Nanobody design against a YqgE/AlgH family protein

The target was a YqgE/AlgH family protein from Arachnia.

Target sequence: MQLGEPRAGQLLISRDPGDGSYFDRSVVLLLDHDDEGSIGVCLHQPVTRRLPETLEQLRPLLTPPADPFEGGPVNEDAVVGLAQLRSPGSRPPGWSPLFDDIGTVELGNRAEDIDGHFSHLRLFVGLSGWGPGQLVSELLRGSWFRTRATPEEIFATPDRLWQRVLRRCGGEWGLWSTWTPEPGLN

Starting nanobody, numbered sequentially along the chain: QVQLQESGGGLVQAGGSLRVSCAASGRSPSSLDVAWFRQAPGKEREFLAAMKTSFRLYYGDSVRGRFTISRDYAKNSVDLQLDGLRPEDTAVYYCAATEGSTRPFDESTLEYWGQGTQVTVSS

Modelled complex:
């Protein structure tokens, strides 16, 4: 898998299970990357959280589980709406493409104004972030596996997501999906 | 057609705070890359902060730590919170926006500009 520079639509899959970090056994979707840093959202942690009323009215449109997800430890008040177009190639109002038919949705919309445009919608509270050069350094150290995201990985149930993505990738990465505490099993 | 309108300017004493807001007609500013600038009399326009539709944030060095860009979901605006204001922060504050990916943040990359809102900081 030759992915080149980090960019929107790539998954970062944490490599070192059991390290106790915030990102232990995490799967992060990159949303943006440049020479001054990167941002993404974690895909695996739905949270029970009350949202502002302007966002709570969107809850009937959320892909199950209809909870917001914790996107990461930075910018804790930011809310990102990710959606997949129902009609590929359409440009609904408030839509901003990120990759393929997946993009961000303007969260000031009323539910009736966006209903019917998206096959999936999920909200993320907080962001994952990297400073200048940080993500590239972590990649060079081997802290993350990378692959292109699928809509299923973004929008389906988060159960065992880390293992499911590694299994899909196969090869060396598939061995990590069977990780054990025994050293040297690779 | 997108037209930007700033609000929230005014007179404030040194050490005070002010929030300026950027609203757009015809589009939500959340669907645009939005940047804030200021211009004092006789000086060049200065970049302050920007937010891309990807939620990526940028800050100018002179205001890092004092100014905060954010979205107000109820007002559907992109705001700049101005804290720790000093007399040298006196300027007209402009919002600007574009539909495309934007760097650098200047007149060559930003399609829409507001008329500006005056912020005056008295000593």
């Amino acid at each position: 898998m030759q992915l080149g520079e980090p960019r929107a639509g790539q998954l970062l899959i944490s490599r070192d299970p059991g390290d106790g970090s915030y990102f232990d056994r995490s799967v992060v979707l990159l949303l943006d990357h440049d020479d001054e840093g990167s941002i993404g959202v974690c895909l695996h942690q739905p949270v029970t959280r009350r949202l502002p009323e302007t966002l709570e009215q969107l809850r009937p449109l959320l892909t199950p589980p209809a909870d917001p997800f914790e996107g990461g430890p930075v910018n804790e008040d930011a809310v990102v709406g990710l959606a997949q177009l129902r009609s590929p190639g359409s440009r609904p109002p408030g839509w901003s493409p990120l990759f393929d038919d997946i993009g961000t949705v303007e969260l000031g919309n009323r539910a009736e104004d966006i209903d019917g445009h998206f096959s999936h919608l999920r909200l993320f509270v907080g962001l994952s972030g990297w400073g200048p050069g940080q993500l590239v350094s972590e990649l060079l150290r081997g802290s993350w596996f990378r692959t292109r995201a699928t809509p299923e990985e973004i929008f389906a149930t988060p159960d065992r997501l880390w293992q499911r993505v590694l299994r899909r990738c196969g090869g060396e990465w598939g061995l990590w999906s069977t990780w054990t505490p025994e050293p040297g099993l690779n | 057609q997108v037209q930007l309108q700033e609000s929230g300017g005014g007179l404030v004493q040194a050490g005070g705070s002010l929030r300026v807001s950027c609203a757009a007609s015809g589009r939500s500013p959340s669907s645009l890359d939005v940047a804030w600038f200021r211009q004092a009399p006789g000086k060049e326009r200065e970049f302050l902060a920007a937010m891309k539709t990807s939620f990526r944030l940028y800050y100018g060095d002179s205001v890092r730590g004092r100014f905060t860009i954010s979205r107000d979901y109820a007002k559907n605006s992109v705001d700049l919170q101005l804290d720790g204001l000093r007399p040298e922060d006196t300027a007209v504050y402009y919002c600007a926006a574009t539909e495309g990916s934007t760097r650098p943040f200047d007149e060559s990359t930003l399609e829409y500009w507001g008329q500006g809102t005056q912020v005056t900081v008295s000593s």

All structures and binding effects described here were predicted, and none was measured.

The first variant was S31->A/T53->L/F55->H. Binder S31 and T53 lay by target S96, and F55 rested on target V79 and V80. Together the mutations strengthened predicted binding, and the variant became the reference. A31 met target E106, L53 made only light contact, and H55 stayed on target V80 while hydrogen-bonding to the V79 backbone. That bond may have helped, though no mutation was isolated.

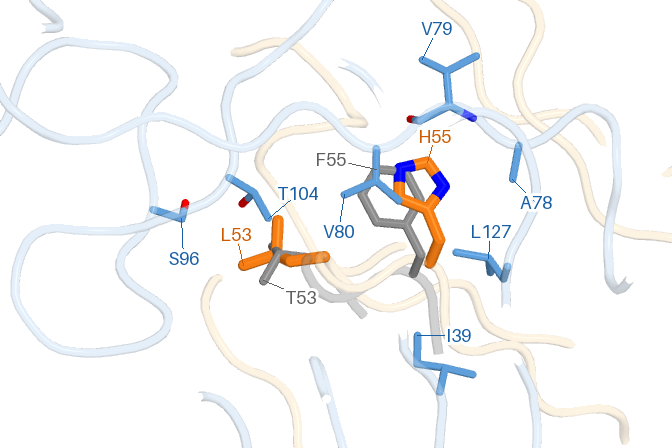
F55->H and T53->L near target V79, V80, S96 and T104, with old side chains gray, new ones orange and target residues blue. Only one of the repeated predictions is pictured each time, with dashes for its possible hydrogen bonds; the discussion ignores those that don't recur across predictions.

S28->T/L32->K/S101->D changed binder residues that had no lasting hold on the target. The variant was predicted to perform like the reference and was set aside. T28 reached target P93 and K32 reached target S96, to no net benefit, while D101 stayed unengaged.

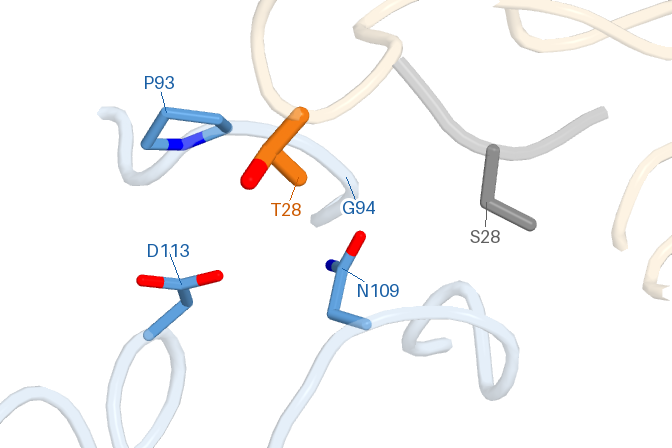
S28->T near target P93 and G94, with the old binder overlaid on the new pose.

In S30->Q/L53->F, binder S30 had grazed target E106, and L53 had grazed target S96 and T104. The pair appeared to leave predicted affinity far lower. Q30 lay against target E106 and F53 against target L31, L98 and T104, but the binder moved, loosening H55 and Y73 from target V80, V79 and L55. The ring may have been too bulky for the original pose.

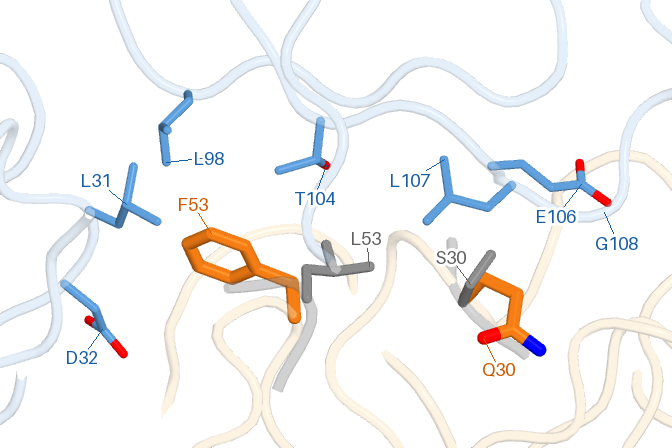
L53->F and S30->Q near target L31, L98, T104 and E106.

S28->D put an acid at a CDR1 position that had been free of the target. Predicted affinity was reduced. D28 hydrogen-bonded to the target G108 backbone but sat against target E106, and repulsion between the carboxylates probably outweighed the gain.

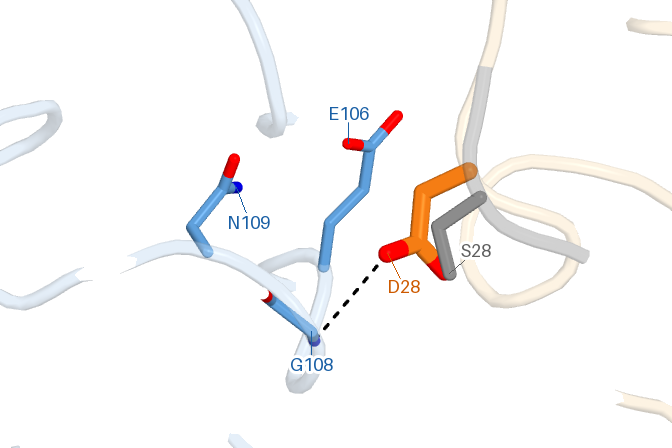
S28->D near target E106, G108 and N109.

L32->K/D33->T replaced CDR1 residues that made no persistent contact. Binding was expected to increase, and both mutations were carried forward. K32 leaned on target S96, binder Y73 gained a backbone hydrogen bond with target T54, and T33 touched nothing consistently. Since L32->K had brought no gain in different company, removing an acid near this acidic target was a plausible but untested explanation.

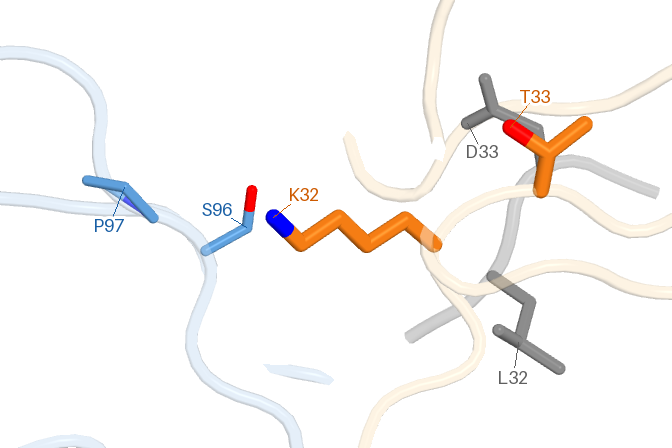
L32->K and D33->T near target S96 and P97.

L53->T restored the starting residue where the leucine now lay along target T104, V105 and E106. This strengthened modelled binding and gave a new reference. T53 hydrogen-bonded to target S96 and made a backbone hydrogen bond with target T104, while binder S54 bonded to target D32. A small hydroxyl side chain seemed to suit this polar spot, implying that the first variant had improved despite its leucine.

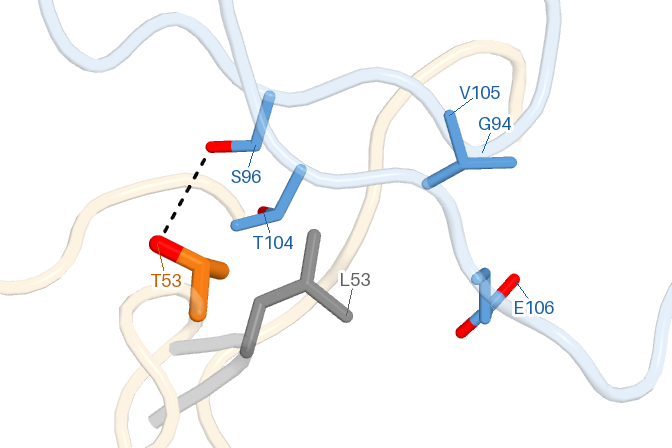
L53->T near target S96, T104 and E106.

Next came A31->D/Y58->H. Binder A31 had brushed target G94, W95, S96 and E106, and Y58 had hydrogen-bonded to target D34 and rested on E36. The variant underperformed the reference in the prediction. D31 contacted target G94 and S96, and H58 bonded to target E36 in place of D34. Either the added acid or the lost tyrosine bond could have been responsible.

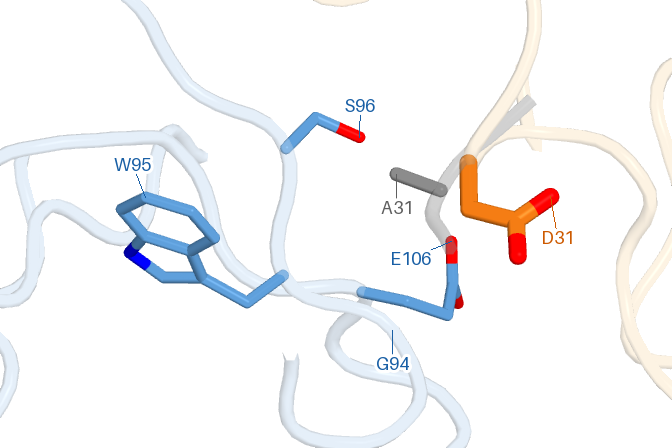
A31->D near target G94, W95, S96 and E106.

T53->Y/Y58->W altered the binder residues bonded to target S96 and T104 and to target D34, respectively. Modelled affinity came out far lower. Y53 lay on target L98 and T104 without the threonine's hydrogen bonds, W58 only skimmed target E36, and binder S54 let go of target D32. Larger rings seemed a poor trade for well-placed hydroxyls.

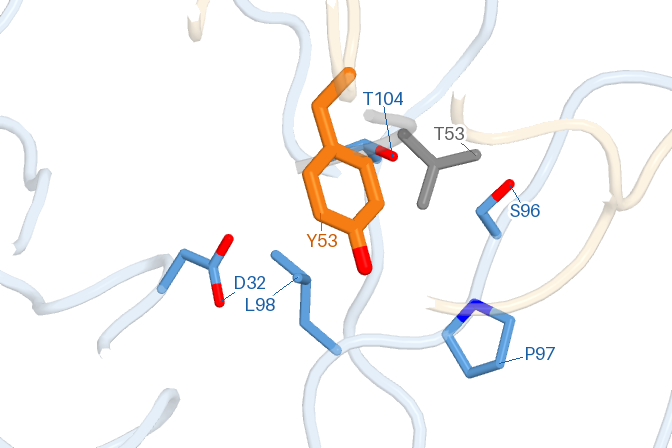
T53->Y near target S96, L98 and T104.

R27->I replaced a CDR1 arginine with no regular partner on the target. Predicted affinity was sharply reduced. I27 was equally detached, yet binder T53 and S54 lost hydrogen bonds to target T104 and D32. Local contacts did not explain this, though loop shape or the lost positive charge may have mattered.

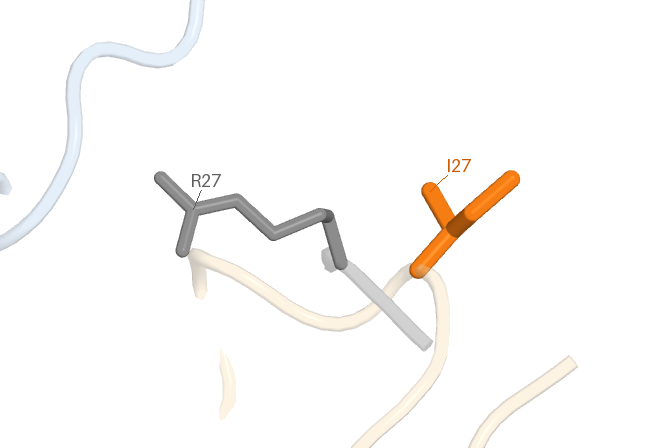
R27->I, with the old binder overlaid on the new pose and no target residue close enough to draw.

In S28->G/R56->S, binder S28 had been unengaged, whereas R56 had touched target D32 and I39, formed a salt bridge with D34 and bonded to the E36 and G37 backbone. Binding was expected to stay level, and the reference was kept. G28 remained free, S56 hydrogen-bonded to target D32, and binder K52 picked up a salt bridge to target D34, perhaps covering for the arginine.

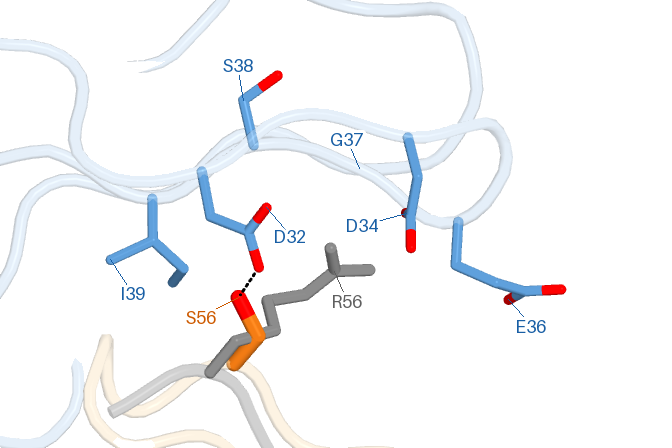
R56->S near target D32, D34, E36, G37 and I39.

K52->R/R56->S removed the same arginine and changed the binder lysine that formed a salt bridge with target D32. The combination greatly weakened predicted binding. No reliable bound arrangement emerged, so contacts could not be read. Because S56 had been tolerated earlier, suspicion fell on R52, whose broader charged group may not have fitted, at least beside S56.

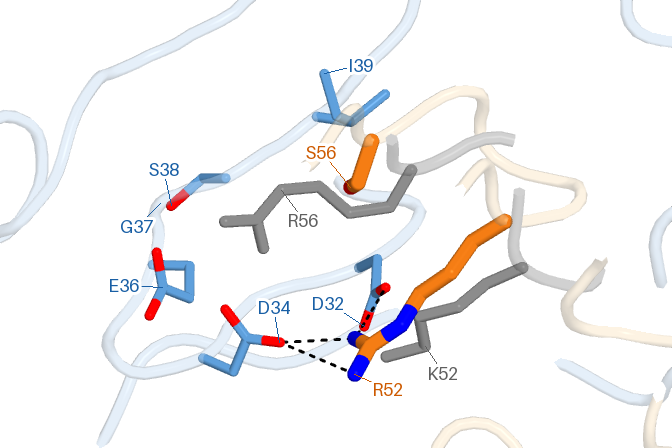
R56->S and K52->R near target D32, D34 and I39.

K32->H/R56->Q changed binder K32, by then only just reaching target E106, along with R56 and its network around target D34. The variant was computed to outperform the reference and replaced it. H32 made a backbone hydrogen bond with target E106. Q56 kept contact with target D32 and I39 and hydrogen-bonded to D34 and the G37 backbone, so a neutral amide apparently sufficed there. Binder E99 also gained a salt bridge with target R91.

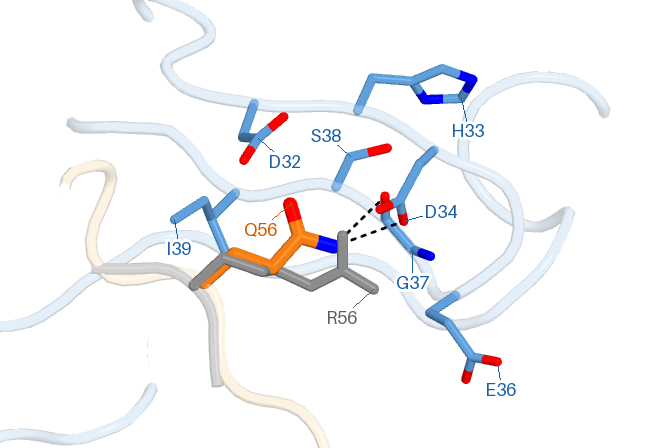
R56->Q near target D32, D34, G37 and I39.

In T53->I/G100->D, binder T53 had been bonded to target S96 and T104, and G100 had just reached target S96. Predicted affinity ended up far lower. I53 kept only contact with target T104, D100 found no partner, and binder A31 came away from target G94, S96 and E106. Losing the hydroxyl fitted the earlier pattern at position 53, but the new acid may have shared the blame.

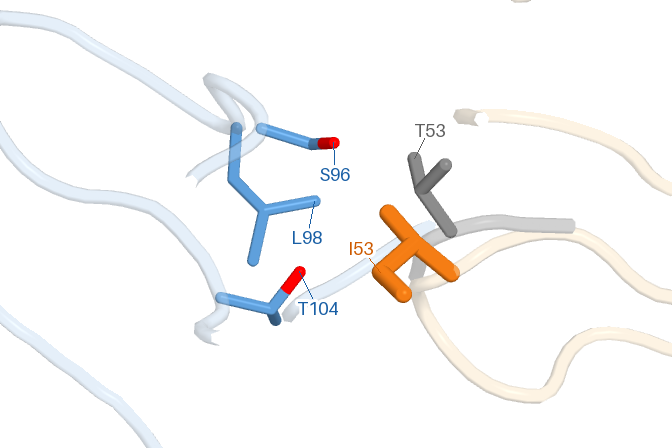
T53->I near target S96, L98 and T104.

S30->R/K52->A changed binder S30, loosely near target R91, G94 and E106, and K52, the partner of target D32. Computed affinity was greatly reduced, and the binder could not be placed with confidence. Loss of the salt bridge was a likely cause, although both variants that enlarged S30 had also fared badly.

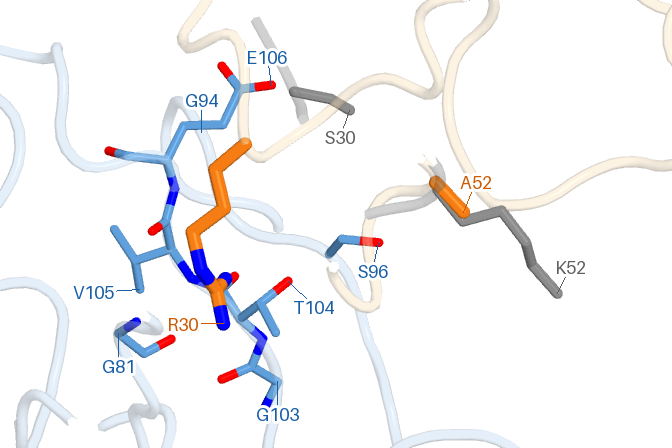
S30->R and K52->A near target G94, S96 and E106, with the variant overlaid on the earlier design's pose.

Q56->R reverted the binder glutamine that bonded to target D34 and G37. Binding was expected to stay level, so Q56 was retained. R56 recovered its salt bridge with target D34 and its bond to the E36 backbone without a net gain. This suggested that K32->H had supplied most of the improvement from K32->H/R56->Q.

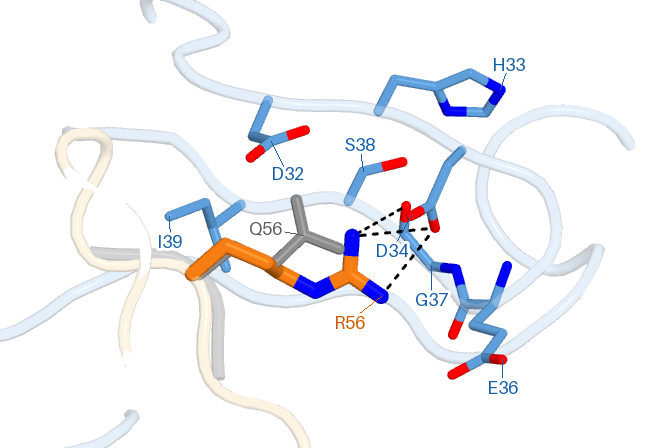
Q56->R near target D32, D34, E36 and G37.

P29->S/H55->F/Q56->R altered binder P29, lightly touching target P92, P93 and G94, H55, resting on target V80, and Q56, bonded to target D34 and G37. The mutations greatly weakened predicted binding. S29 lost contact, F55 spread over target L31, I39, V80, L98 and T104, and R56 bridged to target D32 and D34. The binder settled differently, with A31 pulled off the target. As Q56->R alone had been neutral, the phenylalanine or the lost proline was the likelier cause.

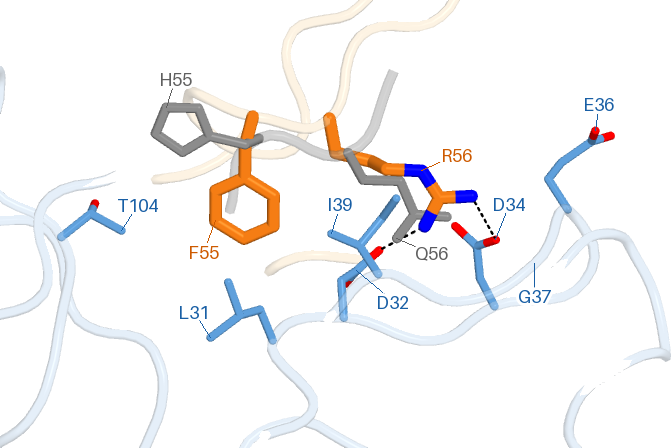
Q56->R and H55->F near target L31, D32, D34, I39 and T104.

The best design overall was the reference established by K32->H/R56->Q. It differed from the start by S31->A/L32->H/D33->T/F55->H/R56->Q and was predicted to bind far better, with a confidently modelled interface.

Final sequence: QVQLQESGGGLVQAGGSLRVSCAASGRSPSAHTVAWFRQAPGKEREFLAAMKTSHQLYYGDSVRGRFTISRDYAKNSVDLQLDGLRPEDTAVYYCAATEGSTRPFDESTLEYWGQGTQVTVSS

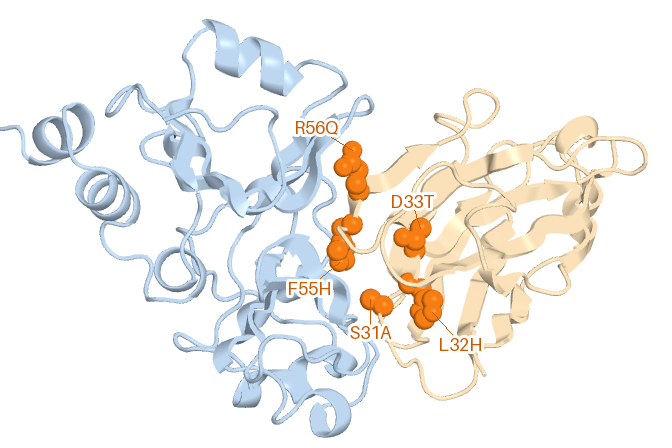
The whole final complex, with the target pale blue, the binder pale orange and side chains that differ from the start as orange spheres.

The predictions favored a polar CDR2 facing the acidic stretch from target D32 to E36. That meant lysine at binder 52 and serine at 54 for target D32, and tyrosine at 58 for target D34, supported by binder R103 pairing with target D34 and D35. Position 56 was permissive, accepting glutamine, arginine and, in one setting, serine. The clearest preference was threonine at binder 53, bonded to target S96 and T104, which beat leucine directly.

Elsewhere the best model placed binder H55 on target V80, framework Y73 on target L55, V79 and L107, and E99 against target R91. In CDR1 it favored a small A31 against target G94, S96 and E106, histidine at 32, and keeping R27 despite its lack of direct contact.

The predictions argued against an acid near target E106 and against replacing binder K52. Variants with larger side chains at binder 30 or 53, or phenylalanine restored at 55, also did poorly, although the damaging changes mostly came in combinations. Extra hydrophobic contact tended not to pay when it displaced the binder or cost its hydrogen bonds.